A cysteine in one of the target's loops marks this binding site, with nonpolar side chains and several arginines nearby. The target is a bacterial protein containing a tautomerase cis-CaaD-like domain, and the binder is an 83-residue helical minibinder.

Target sequence: MQASPPDGPPCRQPGFPETSSFLHPEKTMPLWKIYHPENAFSDEDKQAIAQRITAVYCDLPRFYVGVVFEAVARTSFFIGGEPADDFVRISVDHIARQIRDEETKTRFLEGVRRQLSPFIADRGLRWEMHVDETPFSLWSIQGLRPPVPGTPEGEKWRLDNRPAAY

Starting binder: MTQEELKELIRRASAQAERLAEEIDDAEVNLIVMQLFFLELAADPPEEYEGLTEAQRQTYVERLANLVRDAEERLAEIVRRAQ

Modelled complex:
């Protein structure tokens, strides 16, 4: 089969009767966008941060995790209306994984703090993060709908660490 | 292994890692805590099993269990070195 089957999700219909993959994507497809002062991170720092973030998602194929660093000039970065050269702003997209309860959100945010402190807080940088959660059904990798984990196709993508037509 | 056994394994490992993270600020411990957190999410939702055969569900459960056991071994090694 060269393409995904026709979409199973009823895009607007209440009372969806079948249990299909679009009902639940408790899977994370993370994209981390890290806006930072031009001199905050060396190339080695960026490599270490990206590897550390990627390793967190050990249940995912590694290629699912994206980390982008955006160095921002002091004249283009404002906090409270003032130029900032000591502030790191992190925006995370969690595609297909939603954290539902407040205790779990607290555990996640504390984990991020501990993970990144050696690069951010311990260096005297201020910082802020937030997470956006987006639907699995609007996710495409090289034009393909990611397969459900546990299926033969899902296992192939994980083992090969790359997408493949199915 | 059953899904309930997997959830218990993760819960136990996660509690242990989180307690250690409160005692020492160690990069590997902090990583293990986050890995177990995401394994917990991966193991919980029944919807991730929809459409899978029983054999496929069992393969998924065993894969997660292996990741948890690897995390437990890493945590135990850290504890031994800290003694």
């Amino acid at each position: 089969m060269q393409a995904s089957p026709p979409d199973g999700p009823p895009c607007r219909q209440p009372g969806f009767p079948e249990t299909s993959s679009f009902l639940h994507p408790e899977k994370t497809m993370p994209l981390w966008k890290i806006y930072h002062p031009e001199n905050a991170f060396s190339d080695e720092d960026k490599q270490a941060i990206a590897q550390r973030i990627t390793a967190v998602y050990c249940d995912l194929p590694r290629f699912y995790v994206g980390v982008v660093f955006e160095a921002v000039a002091r004249t283009s970065f404002f906090i409270g209306g003032e130029p900032a050269d000591d502030f790191v702003r992190i925006s995370v997209d969690h595609i297909a994984r939603q954290i539902r309860d407040e205790e779990t959100k607290t555990r996640f945010l504390e984990g991020v703090r501990r993970q990144l402190s050696p690069f951010i807080a311990d260096r005297g940088l201020r910082w802020e993060m937030h997470v956006d959660e987006t639907p699995f059904s609007l996710w495409s990798i090289q034009g393909l709908r990611p397969p459900v984990p546990g299926t033969p196709e899902g296992e192939k993508w994980r083992l090969d660490n790359r997408p493949a037509a199915y | 292994m059953t899904q309930e056994e997997l959830k218990e394994l993760i819960r136990r490992a996660s509690a242990q890692a989180e307690r250690l993270a409160e005692e020492i600020d160690d990069a590997e411990v902090n990583l293990i805590v986050m890995q177990l957190f995401f394994l917990e999410l991966a193991a919980d939702p029944p919807e991730e099993y929809e459409g899978l055969t029983e054999a496929q569900r069992q393969t998924y459960v065993e894969r997660l269990a292996n990741l948890v056991r690897d995390a437990e071994e890493r945590l135990a090694e850290i504890v031994r070195r800290a003694q």

All structures and outcomes here are computed predictions, and none has been tested experimentally.

The binder's second helix lies across the target's Val56, Cys58 and Phe108, with the first and fourth helices making flanking contacts. Each round applies one or more swaps to the working design, the best so far, and is judged against it.

Round 1. The binder's Leu39 rests against the target's Cys58. What does Leu39Ala do?

Prediction: A large loss. Alanine makes no steady target contact, and although the binder's Leu67 now touches Cys58, that apparently cannot replace the missing packing. Leu39 stays.

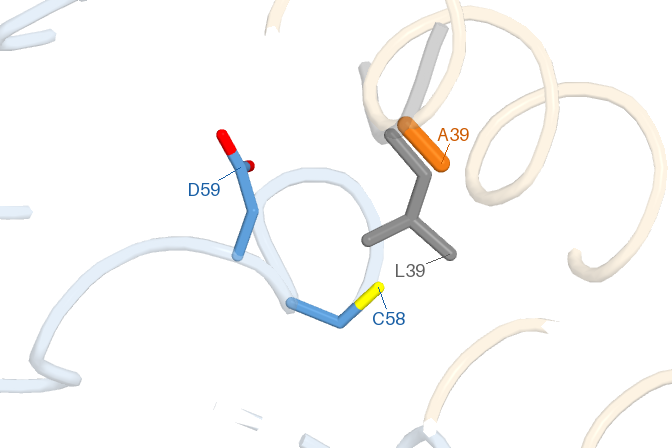
Leu39Ala near the target's Cys58 and Asp59, with the old side chain gray, the new one orange and target residues blue. Throughout, dashed lines are the polar contacts of just the one model drawn; the discussion ignores those that don't recur across predictions.

Round 2. The binder's Arg63 hydrogen-bonds to the target's Asp59 backbone, forms a salt bridge with Glu155 and lies against the like-charged Arg158. How does Arg63Gln fare?

Prediction: It destabilizes the complex. The shorter, neutral glutamine keeps none of these contacts and the binder shifts, suggesting that arginine helps position the fourth helix. Arg63 remains.

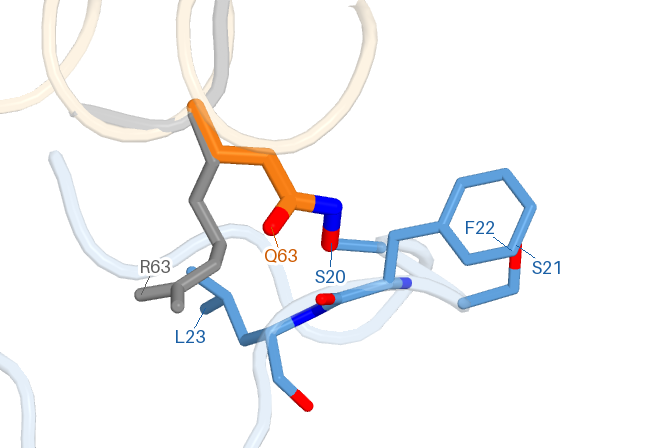
Arg63Gln with the target's Ser20, Ser21, Phe22 and Leu23, the old binder overlaid on the new pose.

Round 3. The binder's Glu22 grazes the target's Arg114, while its Pro45 and Tyr60 touch the target's Glu26 and Pro149, respectively. What follows from Glu22Asp, Pro45Gln and Tyr60Arg together?

Prediction: A gain, and all three swaps enter the working design. Asp22 forms a salt bridge with Arg114. Gln45 lies against the target's Arg97 and hydrogen-bonds to its Gln98 backbone, while Arg60 sits near Arg97 despite their like charges. The added polar pairings may explain the gain, but no single swap can be credited.

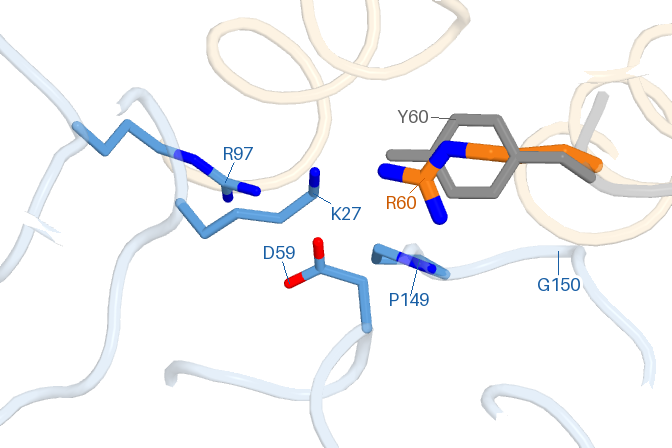
Tyr60Arg near the target's Asp59, Arg97 and Pro149.

Round 4. The binder's Glu40 pairs with the target's Arg107, its Arg60 is near Arg97, and its Leu67 touches Asp59. What about Glu40Met, Arg60Leu and Leu67Tyr?

Prediction: The set is expected to diminish binding and is dropped. The binder shifts, Met40 and Leu60 have no steady partners, and Tyr67 still meets Asp59. Losing the Arg107 salt bridge is one plausible cause.

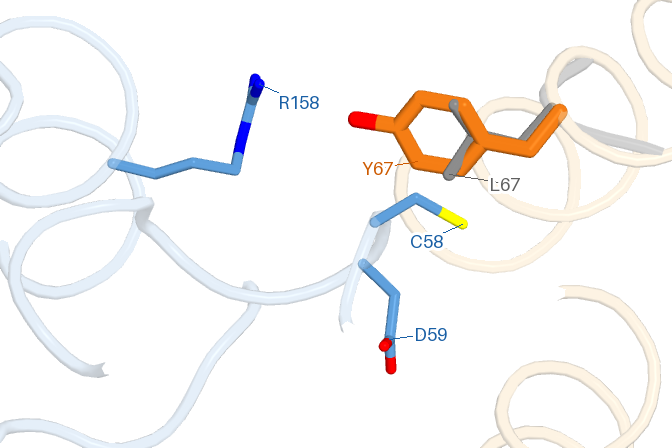
Leu67Tyr near the target's Cys58, Asp59 and Arg158.

Round 5. The binder's Arg63 still bonds to the target's Asp59 backbone and lies beside Arg158. What happens when Arg63Glu reverses its charge?

Prediction: A loss, so arginine is kept. Glutamate forms a salt bridge with Arg158 but approaches the target's negative Glu155, and the binder moves. Like glutamine, it gives up the backbone hydrogen bond, which may matter more than pairing with Arg158.

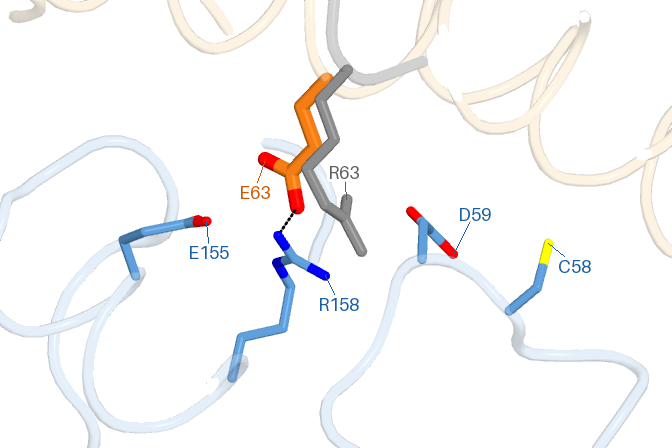
Arg63Glu with the target's Asp59, Glu155 and Arg158.

Round 6. The binder's Ala21 brushes the target's Arg114, its Leu39 sits on Cys58, and its Glu47 has no steady partner. How do Ala21Ser, Leu39Met and Glu47Asp fare together?

Prediction: They greatly destabilize the complex and are discarded. Ser21 hydrogen-bonds to Arg114, Met39 still touches Cys58, and Asp47 remains unpartnered. The binder's Gln45 comes off the target's Arg97, but these contacts hardly explain so large a loss.

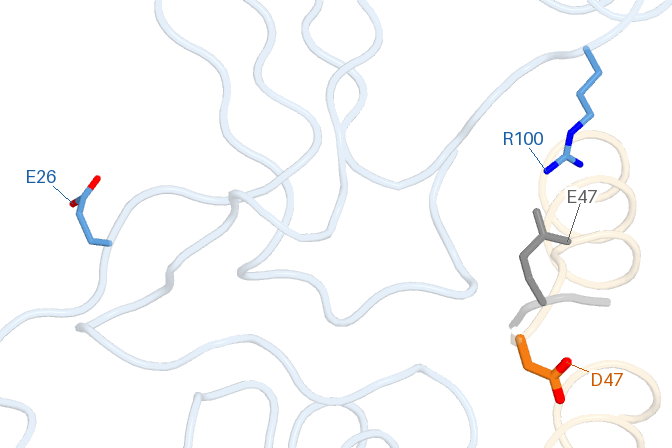
Glu47Asp near the target's Glu26 and Arg100.

Round 7. What if Leu39Ile puts leucine's isomer at the binder position that meets the target's Cys58?

Prediction: The swap is expected to diminish binding, and leucine stays. Isoleucine still reaches Cys58, but the binder's Leu52 loses touch with the target's Gly150 and Thr151. Taken with the alanine result, this suggests that leucine's particular shape matters.

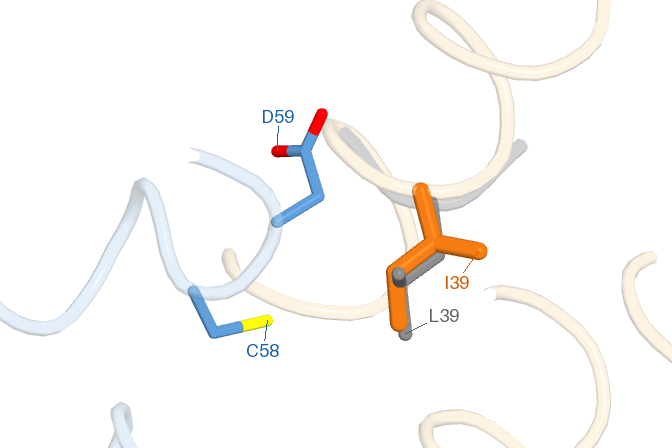
Leu39Ile beside the target's Cys58 and Asp59.

Round 8. The binder's Phe37 lies against the target's Thr104, Arg107 and Phe108. What does Phe37Ile do?

Prediction: It stabilizes the complex and joins the working design. Isoleucine keeps Arg107 and Phe108 while letting go of Thr104. A compact nonpolar side chain may fit more comfortably than a ring, though the contacts alone do not show why.

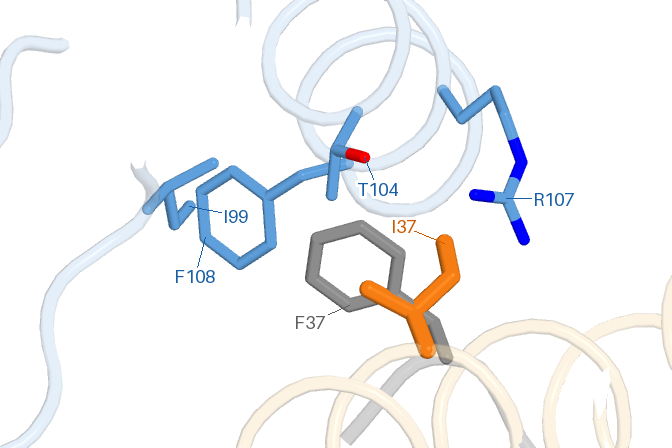
Phe37Ile among the target's Ile99, Thr104, Arg107 and Phe108.

Round 9. The binder's Met34 nestles against the target's Val56, Phe108 and Gly111. How does Met34Leu compare?

Prediction: Essentially no change, so Met34 remains. Leucine keeps those partners and adds the target's Val112 and Gln115. Either side chain seems to cover this nonpolar patch adequately.

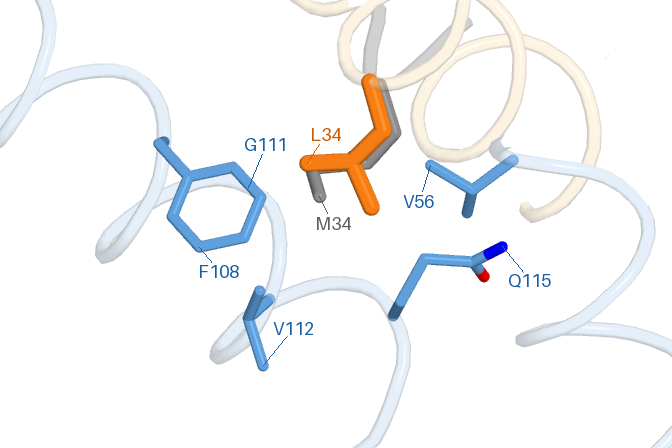
Met34Leu with the target's Val56, Phe108, Gly111, Val112 and Gln115.

Round 10. The binder's Phe38 touches the target's Val56, Tyr57, His94, Arg97 and Phe108. What comes of Phe38Asp?

Prediction: It is expected to boost binding and is carried forward. Aspartate stays against Tyr57 and Arg97 and forms a salt bridge with the latter. Elsewhere, the binder's Ser14, Asp44 and Arg60 gain polar links to the target's Arg107, Arg100 and Asp59, respectively. Charge pairing probably outweighs the lost aromatic packing.

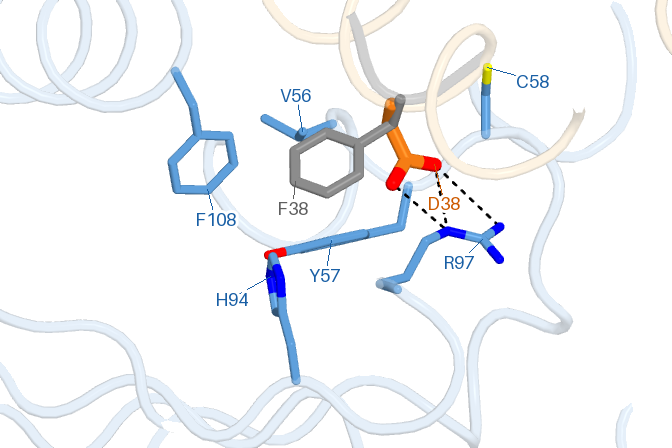
Phe38Asp with the target's Val56, Tyr57, His94, Arg97 and Phe108.

Round 11. With Asp38 in the binder, Met34 still touches the target's Val56, Phe108 and Gly111. What does Met34Leu do in this setting?

Prediction: Again a tie, and methionine stays. Leucine adds the same neighbors as before, while the binder's Ser14 loses its hydrogen bond to the target's Arg107. Extra contacts need not bring a predicted gain.

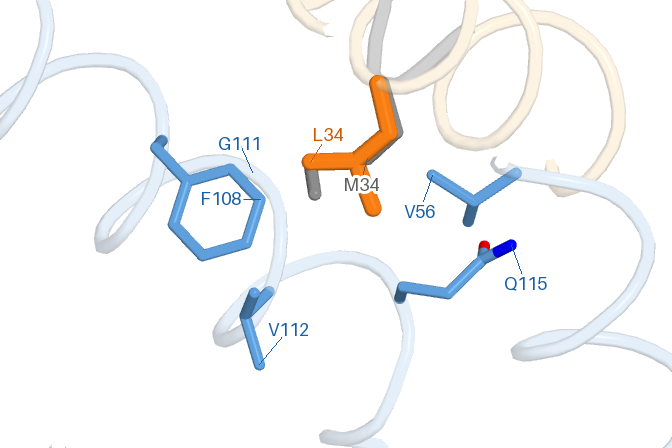
Met34Leu with the target's Val56, Phe108, Gly111, Val112 and Gln115.

Round 12. The binder's Glu18, in the first helix, lies along the target's Arg107 and forms a salt bridge with it. What about Glu18Pro?

Prediction: A loss, so Glu18 is retained. Proline only grazes Arg107. It removes the charge pair and, having no backbone NH, may also distort the helix.

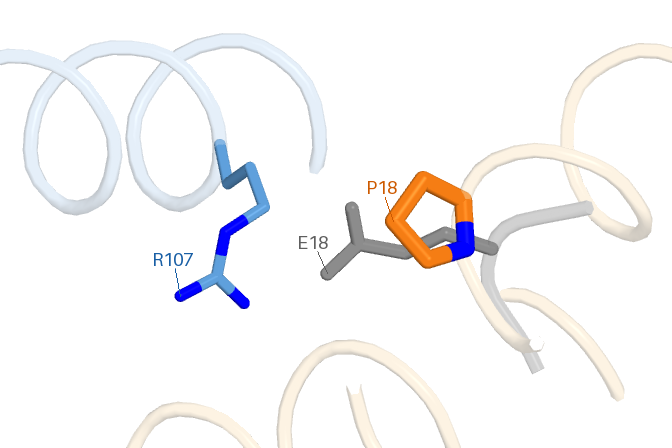
Glu18Pro beside the target's Arg107.

Round 13. The binder's Glu28 has no steady partner, its Met34 covers the target's Val56, Phe108 and Gly111, and its Gln56 skims Gly150, Thr151 and Pro152. How do Glu28Trp, Met34Gln and Gln56Ser fare?

Prediction: Together they destabilize the complex and are set aside. Trp28 reaches prolines near the target's N-terminus and Ser56 touches Thr151, but Gln34 loses Phe108. The binder's Arg60, Arg63 and Leu64 also lose interactions with the target's Asp59. A polar side chain on the nonpolar patch may contribute, though it is not tested alone.

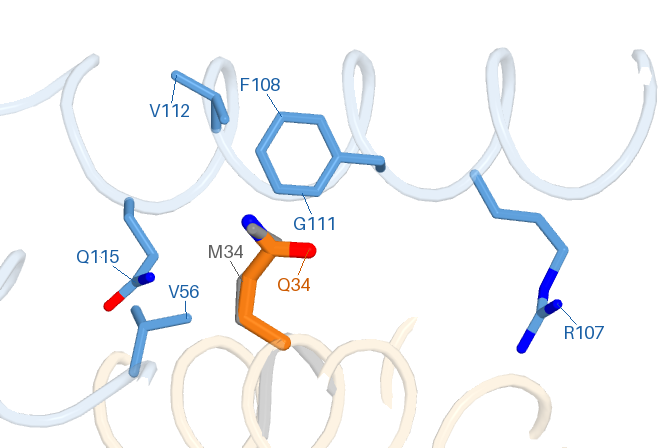
Met34Gln near the target's Val56, Phe108 and Gly111.

Round 14. The binder's Glu62 makes no lasting contact with the target. What does Glu62Asn do?

Prediction: No appreciable difference, and Glu62 stays. Asparagine finds no partner either, as might be expected outside the interface.

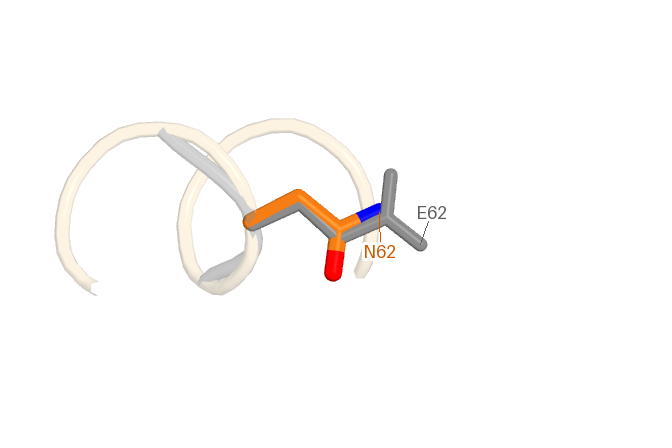
Glu62Asn, with no target residue near enough to draw.

Round 15. The binder's Glu48 rests on the target's Pro149. How does Glu48Tyr compare?

Prediction: About even, so the swap is not adopted. Tyrosine keeps Pro149, touches the target's Ala96 and hydrogen-bonds to its backbone. The contacts do not reveal why this brings no predicted benefit.

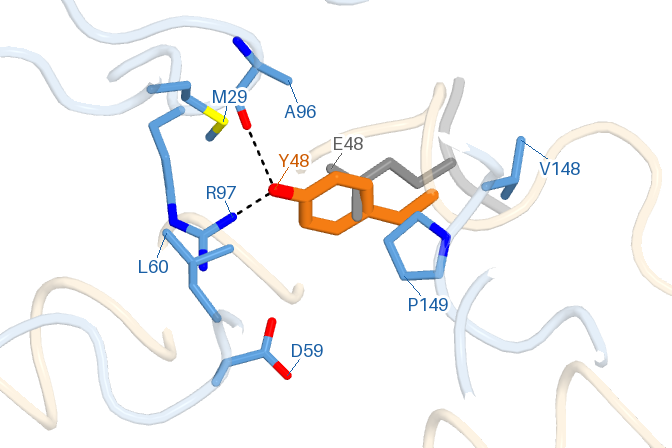
Glu48Tyr near the target's Ala96, Arg97, Val148 and Pro149.

Round 16. The binder's Gln35 hydrogen-bonds to the target's Ala55 backbone and touches Val56 and Cys58. What follows from Gln35Trp?

Prediction: The swap is expected to diminish binding, and glutamine remains. Tryptophan preserves those contacts, but the binder's Arg63 loses its bond to the target's Asp59 backbone. The bulky ring may disturb the neighboring fit.

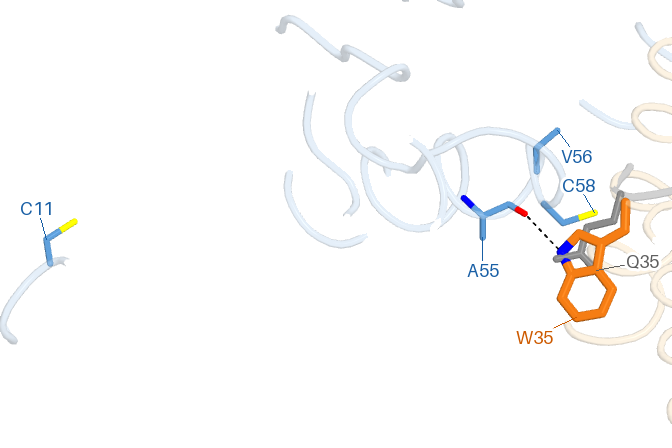
Gln35Trp with the target's Cys11, Ala55, Val56 and Cys58.

Round 17. The binder's Glu40 forms a salt bridge with the target's Arg107. What does Glu40Val do?

Prediction: A loss, and Glu40 is kept. Valine, like methionine in round 4, makes no steady contact here. The missing charge pair is the likely cause, though valine is also less suited to helices.

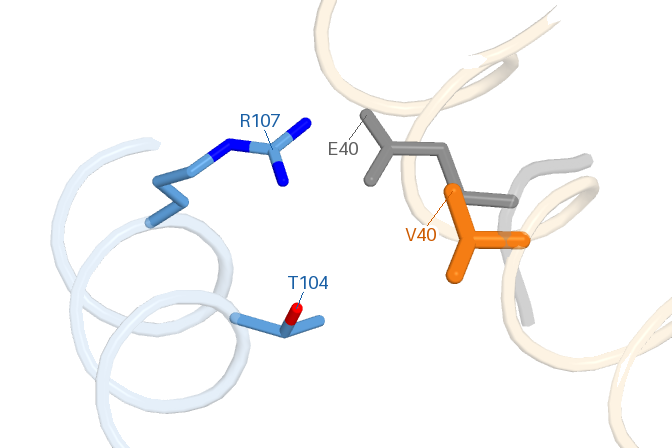
Glu40Val near the target's Thr104 and Arg107.

The best design overall carries Glu22Asp, Phe37Ile, Phe38Asp, Pro45Gln and Tyr60Arg. It represents a large predicted gain over the start, and its interface is modelled with confidence.

Final binder: MTQEELKELIRRASAQAERLADEIDDAEVNLIVMQLIDLELAADQPEEYEGLTEAQRQTRVERLANLVRDAEERLAEIVRRAQ

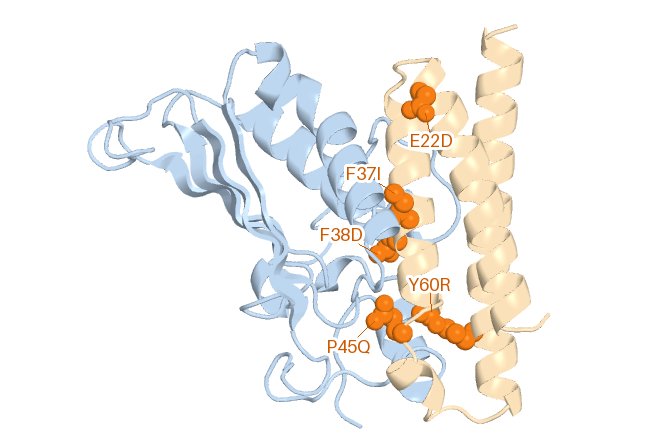
The final complex, with the target pale blue, the binder pale orange and side chains that differ from the start as orange spheres.

For this target, the predictions favor a closely fitted nonpolar center on the binder's second helix. That means leucine at 39 against the target's Cys58, methionine or leucine at 34 over Val56 and Phe108, and isoleucine rather than phenylalanine at 37. Glutamine at 35 adds a hydrogen bond to the target's Ala55 backbone.

Around that center, they favor acidic side chains facing the target's arginines: the binder's Glu18 and Glu40 for Arg107, and its Asp38 for Arg97. The binder's Asp22 likewise pairs with Arg114, though its benefit, like that of Gln45 and Arg60, is seen only in combination. Binder position 63 favors arginine, which grips the target's Asp59 despite the nearby Arg158.

The predictions argue against shrinking or reshaping the binder's Leu39, placing tryptophan at 35, making position 63 neutral or acidic, or trading the acids at 18 and 40 for proline or nonpolar residues. Added contacts at 34 and 48 bring no computed advantage, so shape and charge appear to be better guides than contact area alone.